The binder covered a largely helical surface on a DUF982 domain-containing protein from Neorhizobium. Two helical stretches offered nonpolar side chains, bordered by charged residues and loops with backbone groups available for hydrogen bonding.

Target sequence: MFDILGTTTFKPVTIKLRGQARYDVVRDAHEALKLLALEWPIESSPAASEATRLCLRLLNDDAEPNDVRQAFVVAAKEAFAQVEA

The starting binder, a 120-residue nanobody: QVKLQQSGGGLVQPGGSLRLSCAASESFFRPHTMGWYRQAPGNQRELVATITSGGSTNYADSVKGRFTISRDNAKNTVYLQMNNLEPGDTAVYYCNLSAKLLEGSTLQYWGQGTQVTVSS

Predicted complex (target, then binder):
Amino acid sequence: MFDILGTTTFKPVTIKLRGQARYDVVRDAHEALKLLALEWPIESSPAASEATRLCLRLLNDDAEPNDVRQAFVVAAKEAFAQVEA
Amino acid sequence: QVKLQQSGGGLVQPGGSLRLSCAASESFFRPHTMGWYRQAPGNQRELVATITSGGSTNYADSVKGRFTISRDNAKNTVYLQMNNLEPGDTAVYYCNLSAKLLEGSTLQYWGQGTQVTVSS
């Protein structure tokens, strides 16, 4: 397992997914991918797919962290999550 | 992070049985697959058995009829019952949880591994 250049982090995003009592603080692409793949409250979302794609690119050091963060925020809003960016 | 806590394993004589367990630190309602892979020294890690969140199973040909994978959704745990063990089953067994991301990509988590040794 290799992180080229090593960073998968971005400015934290605090979200509350619909149907959850807890807030999640998302600090990196791995945390975002976990939510997108295993806990996302809606099926087949264009914004969620784009956020997933950008997270994967960030893991390969092929995306700007702020762009990935914004894509995740857009996906969370599309899923009707409460977002404290 | 999703943690996969493995238990079971050890030393057993040929023909014996072992049961492996793997508990996930969280429950997930979206589609995912859990299972076991194994790796003997000098070999690539190979699939042993998988079970989907929907209950569908898949087995490597080398273990069909001898190994049974099952899951307890209430405990977020999968089990591998290994019967009629052979020396060729000797390996480190790794629990895996995987979820589809995009075409050609999967999110995966791995357990710490447990040694199974089948020796006369």

Residues are numbered sequentially along each chain, not by an antibody scheme. All structures and binding effects described here were computed, not measured.

At the outset, the nanobody's CDR1 loop lay along target residues L38 to E43, while CDR3 reached target L33, L38, T52 and L56. Each variant was made from the best design so far and compared with it.

## Variant 1: R30Y/H32F

R30Y/H32F changed two CDR1 residues. R30 had packed against target L38, E39 and W40, hydrogen-bonded to the backbone of W40 and I42, and formed a salt bridge with E43; H32 had touched target L38. Predicted affinity fell sharply, and no reliable binding mode emerged. Losing arginine's polar contacts was a plausible cause, though the edits were not separated.

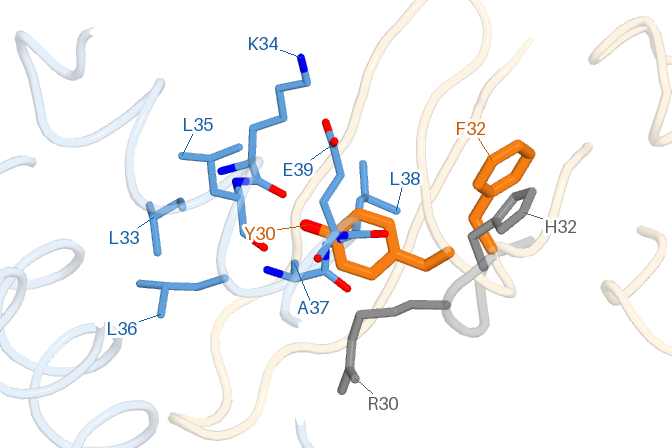
R30Y/H32F near target A37, L38 and E39, with old side chains gray, new ones orange and target residues blue. The close-ups each come from a single predicted structure, whose polar contacts are dashed; the text counts only contacts that most of the models share.

## Variant 2: F28W/R30Q

F28W/R30Q enlarged the CDR1 ring lying against target L38 and E39 and shortened the arginine that reached target E43. The result was a steep fall in predicted affinity, with the binder's placement uncertain. Glutamine can donate hydrogen bonds but may have lacked the reach or charge; tryptophan may also have fitted poorly.

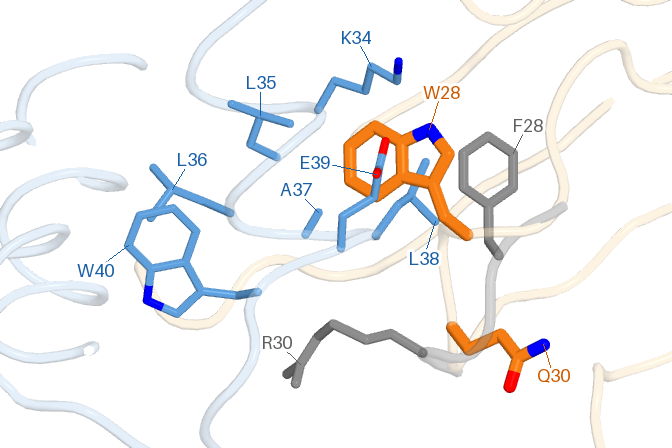
F28W/R30Q beside target L38, E39 and W40.

## Variant 3: R30W

R30W alone replaced the arginine bonded to the target's W40–E43 loop. Predicted affinity dropped heavily, leaving no dependable model of the complex. This isolated the importance of R30: a rigid ring probably could not imitate a flexible chain tipped with several hydrogen-bond donors.

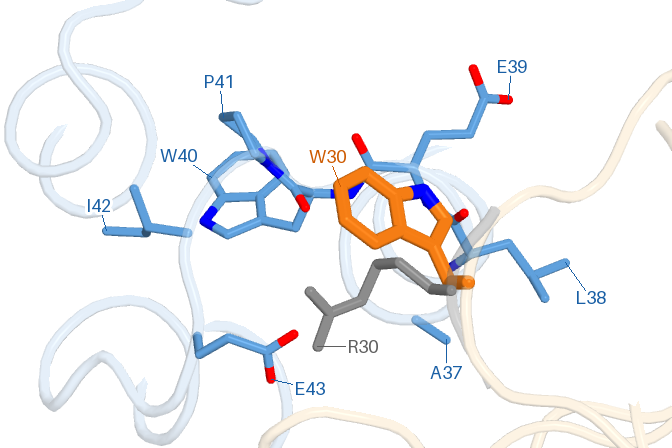
R30W beside target W40, I42 and E43.

## Variant 4: L97S/L107T

L97S/L107T made two CDR3 leucines small and polar. L97 had rested on target L38, while L107 had grazed target L33, K34, A37 and L38. A large fall in predicted affinity followed, without a settled orientation. The pair probably removed nonpolar cover from this helix.

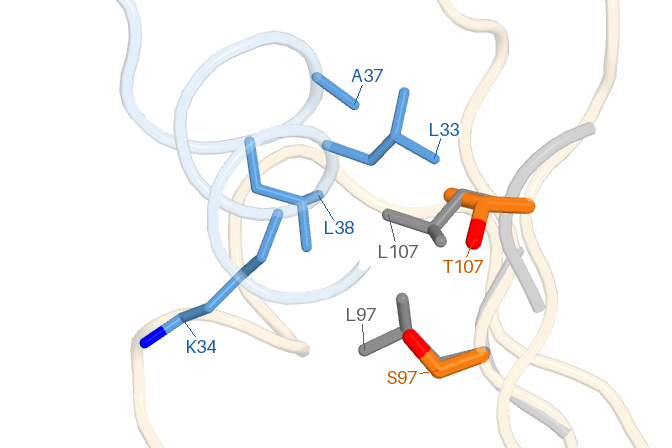
L97S/L107T near target L33, K34, A37 and L38.

## Variant 5: R30F/L101M

R30F/L101M altered the loop-binding arginine and a CDR3 leucine nestled among target L33, T52 and L56. Predicted affinity fell far, and the binder could not be placed reliably. Arginine's loss might have sufficed, so little could be inferred about methionine.

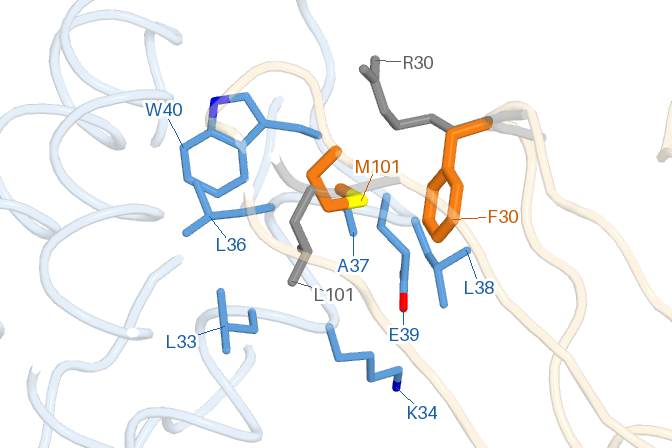
R30F/L101M near target L33, L38 and W40.

## Variant 6: L102I

L102I shifted the branch point of a CDR3 side chain touching target T52. Predicted affinity rose, and the edit was kept. I102 now lay against target A48 and S49. In CDR1, the backbone of F29 gained hydrogen bonds to target L38 and E39, although F28 lost contact with target E39 and R30 its bond to target I42. The benefit may have come from a small repositioning of the whole binder.

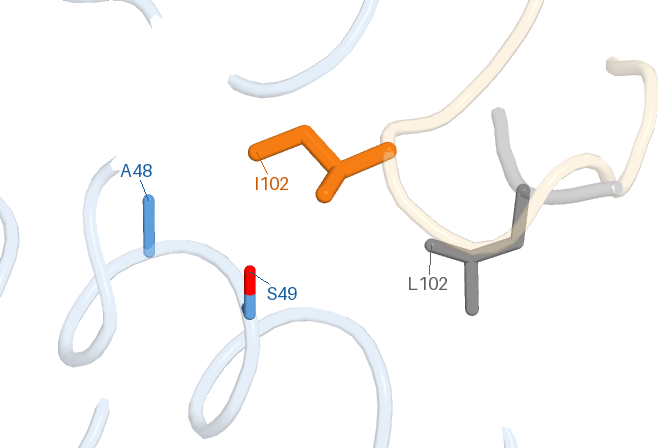
L102I beside target A48 and S49.

## Variant 7: S27G/L97I/L101A

S27G/L97I/L101A changed a CDR1 serine brushing target E39, the leucine on target L38, and the leucine contacting target L33, A37, T52 and L56. Predicted affinity declined steeply, with no trustworthy complex. Alanine probably left a gap between the target's helices, though the other edits may have contributed.

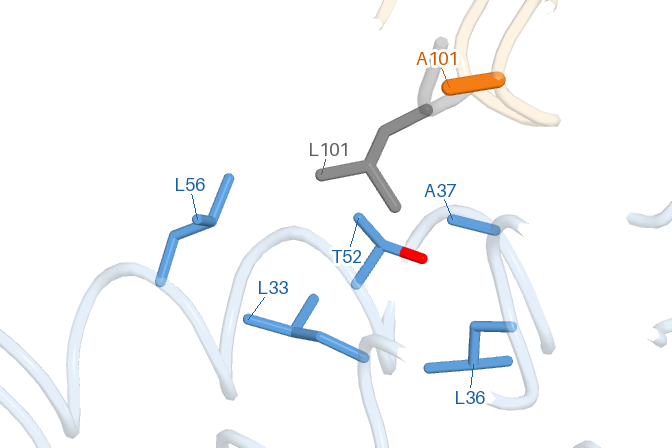
L101A among target L33, A37, T52 and L56.

## Variant 8: R30L/H32V/E103Q

R30L/H32V/E103Q replaced the arginine bonded to target A37, W40 and E43, the histidine on target L38, and a CDR3 glutamate against target S49 and T52. Again predicted affinity plunged and the binding mode was unresolved. Leucine's inability to make arginine's side-chain hydrogen bonds offered one explanation.

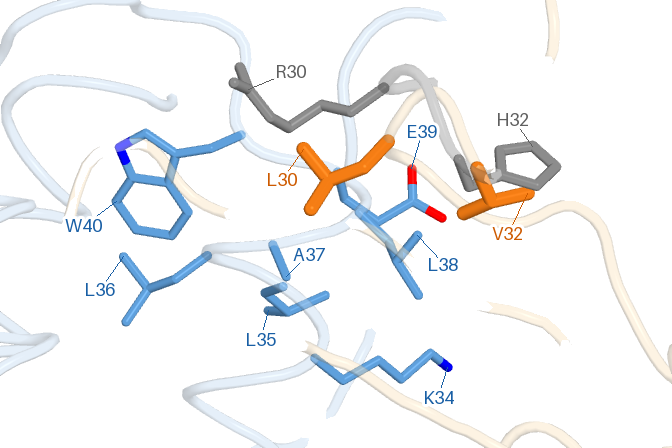
R30L/H32V near target A37, L38 and W40.

## Variant 9: F29R/S105E

F29R/S105E introduced a charge into each contacting loop. F29 had packed against target E39, W40 and P41, and S105 had only skimmed target L56. The pair raised predicted affinity and was carried forward.

R29 kept the main-chain bond to target L38 and hydrogen-bonded to the backbone of target R18 and E39. E105 settled against target L56, and I102 moved onto target T52, R53 and L56. Bridging two target loops and closer helix packing may both have helped, despite the loss of R30's salt bridge with target E43.

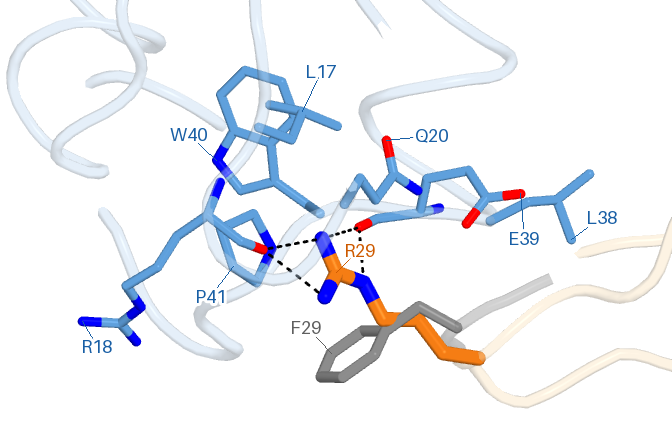
F29R near target R18, L38, E39 and P41.

## Variant 10: E26W/R30F/I102V

E26W/R30F/I102V removed a CDR1 salt bridge to target K34, replaced the arginine bonded to target I42, and trimmed the isoleucine on target T52, R53 and L56. Predicted affinity fell greatly, and no clear arrangement remained. Any of these losses could have mattered.

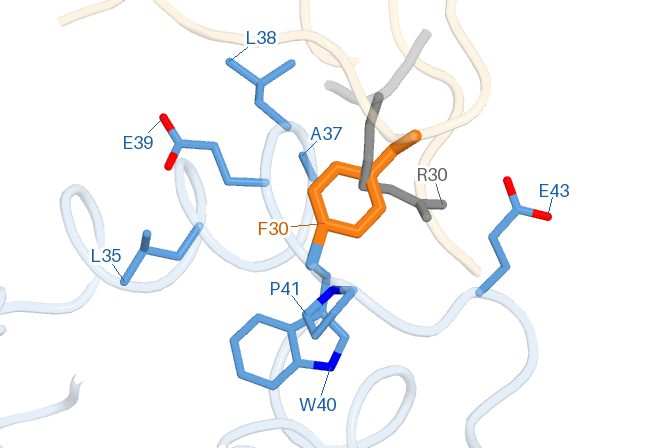
R30F beside target L38, E39 and W40.

## Variant 11: F28K

F28K put lysine in place of the ring resting on target L38. This single edit sent predicted affinity sharply down and left the complex ill-defined. A charged, flexible chain was probably poor cover for leucine, even with acidic target E39 nearby.

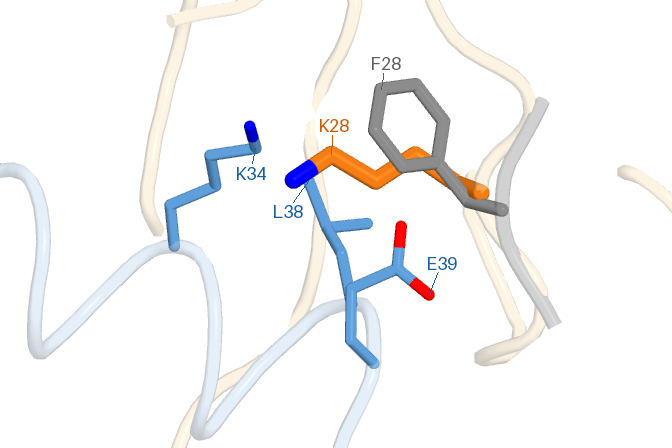
F28K near target K34, L38 and E39.

## Variant 12: I102L

I102L restored leucine where isoleucine touched target T52, R53 and L56. Predicted affinity was essentially unchanged, and isoleucine stayed. Leucine contacted target T52 and R53, suggesting that isoleucine's earlier advantage depended on the surrounding design.

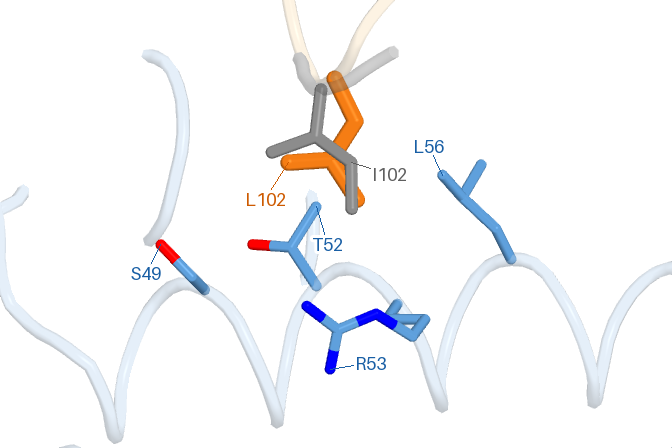
I102L beside target T52, R53 and L56.

## Variant 13: P31K/K100N

P31K/K100N changed a CDR1 proline with no consistent target contact and a CDR3 lysine that grazed target A37. Predicted affinity held level, and neither edit was adopted. K31 brushed target L38, N100 still skimmed target A37, and R29 reached target Q20. Both edited positions seemed peripheral.

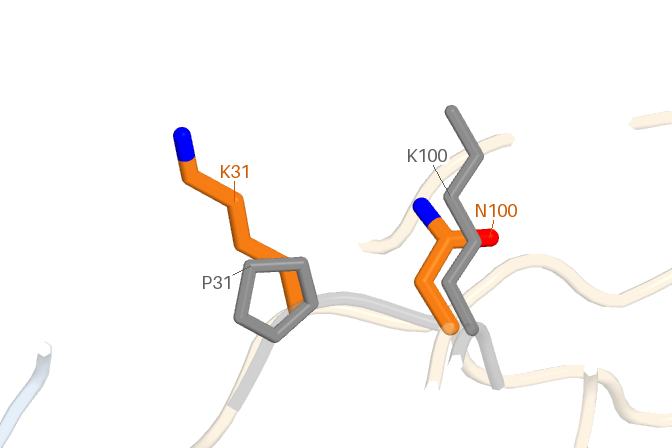
P31K/K100N, with no target residue close enough to be drawn.

## Variant 14: R29E/L107R

R29E/L107R reversed the charge of the residue bonded to target R18 and E39, and made the leucine near target L33 and K34 basic. Predicted affinity fell drastically, with no credible placement. Glutamate cannot donate hydrogen bonds to backbone carbonyls, and both new charges may have met repulsion, from target E39 and K34 respectively.

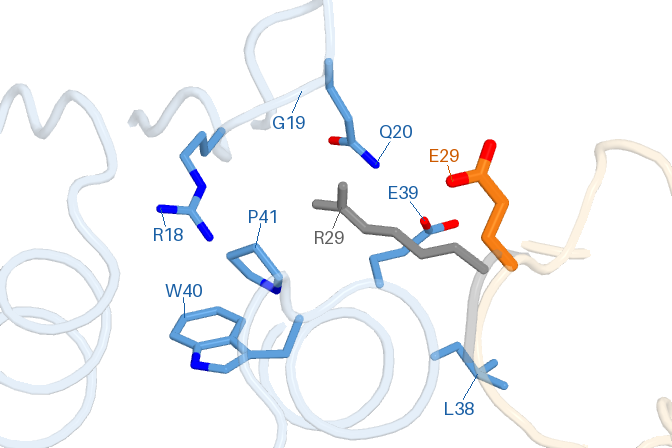
R29E near target R18, Q20 and E39.

## Variant 15: R29M/L107V

R29M/L107V put nonpolar side chains in place of the same bridging arginine and lightly contacting leucine. Predicted affinity fell. M29 retained the main-chain bond to target L38 and the packing on E39 and P41, but lost the bonds to the backbone of target R18 and E39. V107 only brushed target A37. The missing hydrogen bonds were a likely cost, though the smaller valine could share responsibility.

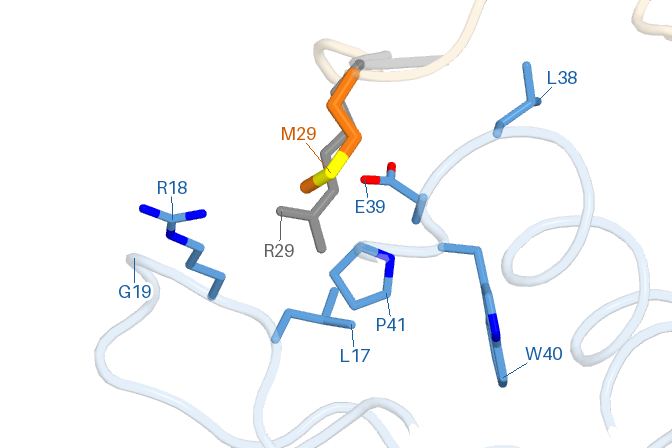
R29M near target R18, E39 and P41.

## Variant 16: P31K/H32Y/G54D

P31K/H32Y/G54D changed the histidine on target L38 and two residues without lasting target contacts, one in CDR1 and one in CDR2. Predicted affinity rose, and all three edits entered the best design so far. Y32 packed against target L38 as L97 lost that contact, R29 reached target Q20, and K31 and D54 made no consistent contact. Tyrosine may have covered the leucine better, but its contribution was not isolated.

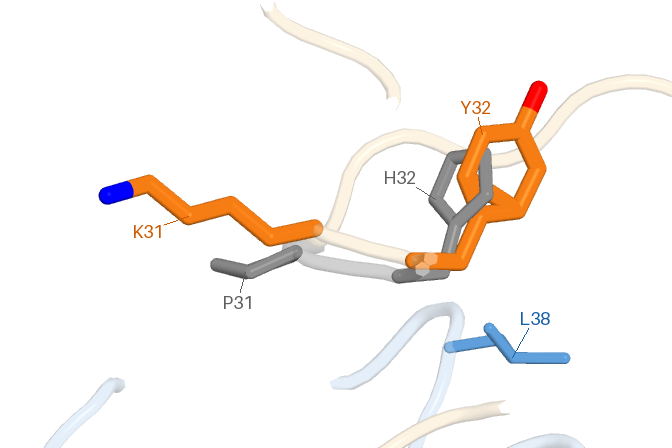
P31K/H32Y near target L38.

## Variant 17: R29F/D54G

R29F/D54G restored two starting residues, replacing the arginine that spanned target R18, Q20 and E39 and the noncontacting aspartate. There was a large drop in predicted affinity and no stable placement. Lost hydrogen bonds probably contributed, but contacts did not explain the severity, since earlier designs had accommodated both residues.

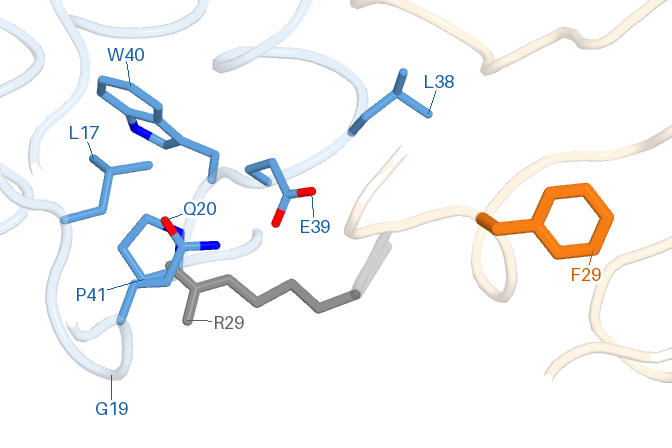
R29F near target Q20, E39 and P41.

## Variant 18: F28L/R29I

F28L/R29I made aliphatic both the ring on target L38 and E39 and the arginine reaching target R18. Predicted affinity sank markedly, and the interface could not be modelled with confidence. Reduced cover of target L38 may have compounded the loss of hydrogen bonding.

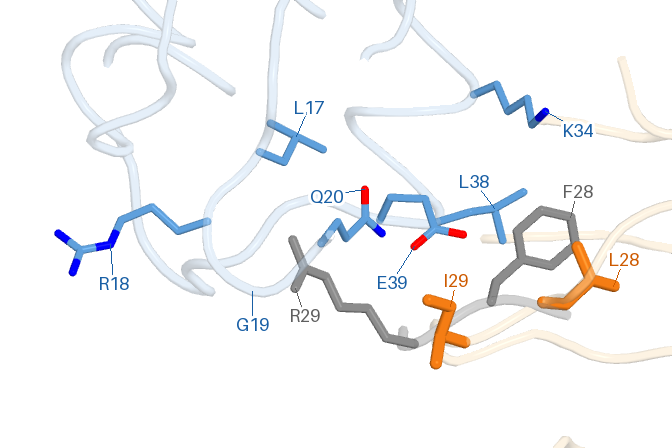
F28L/R29I near target R18, L38 and E39.

## Variant 19: E105Y

E105Y replaced the CDR3 glutamate lying against target L56. Predicted affinity fell, so glutamate remained. Tyrosine also packed on target L56, and L107 gained contact with target A37; the contacts did not explain the decline.

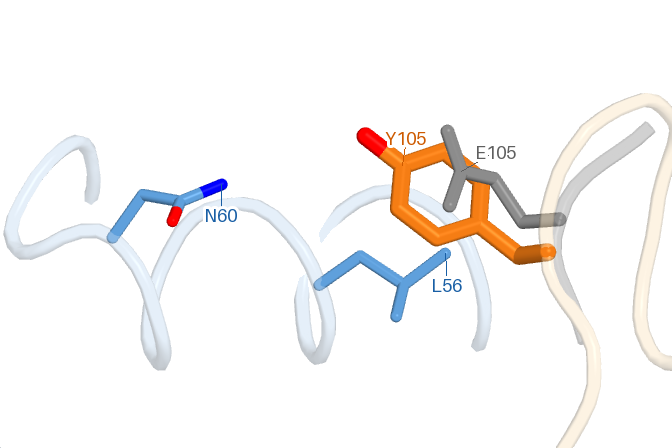
E105Y beside target L56 and N60.

## The resulting design

The best design overall was variant 16, carrying F29R/P31K/H32Y/G54D/L102I/S105E. Its predicted affinity was far above that of the starting nanobody, and its modelled interface was moderately confident.

Final sequence: QVKLQQSGGGLVQPGGSLRLSCAASESFRRKYTMGWYRQAPGNQRELVATITSDGSTNYADSVKGRFTISRDNAKNTVYLQMNNLEPGDTAVYYCNLSAKLIEGETLQYWGQGTQVTVSS

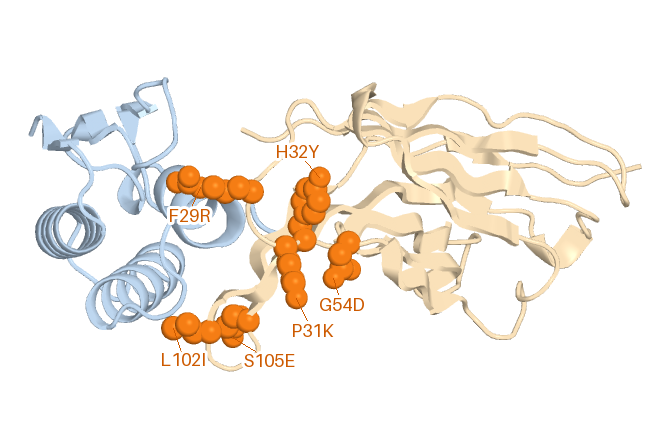
The whole final complex, with the target pale blue, the binder pale orange and side chains that differ from the start as orange spheres.

## What the target wanted

The predictions favored nonpolar cover of the target's helices, joined to hydrogen bonds with its loop backbones. Binder R30 bonded to the backbone of target A37, W40 and I42, and every variant replacing it fared far worse, although its salt bridge proved dispensable. Binder R29 linked target R18 and E39, and its replacements, always accompanied by another edit, all lowered predicted affinity.

Around target L38, the models favored aromatic F28 and, less certainly, Y32 on the binder. Along the helices, they retained leucine at binder position 101, accepted isoleucine or leucine at 102, and preferred glutamate to tyrosine at 105. Binder E26 kept its salt bridge to target K34.

The clearest edits to avoid were tryptophan at binder position 30 and lysine at 28. Combined edits also argued, more tentatively, against removing the hydrogen-bond donors at 29 or shrinking the leucines at 97, 101 and 107.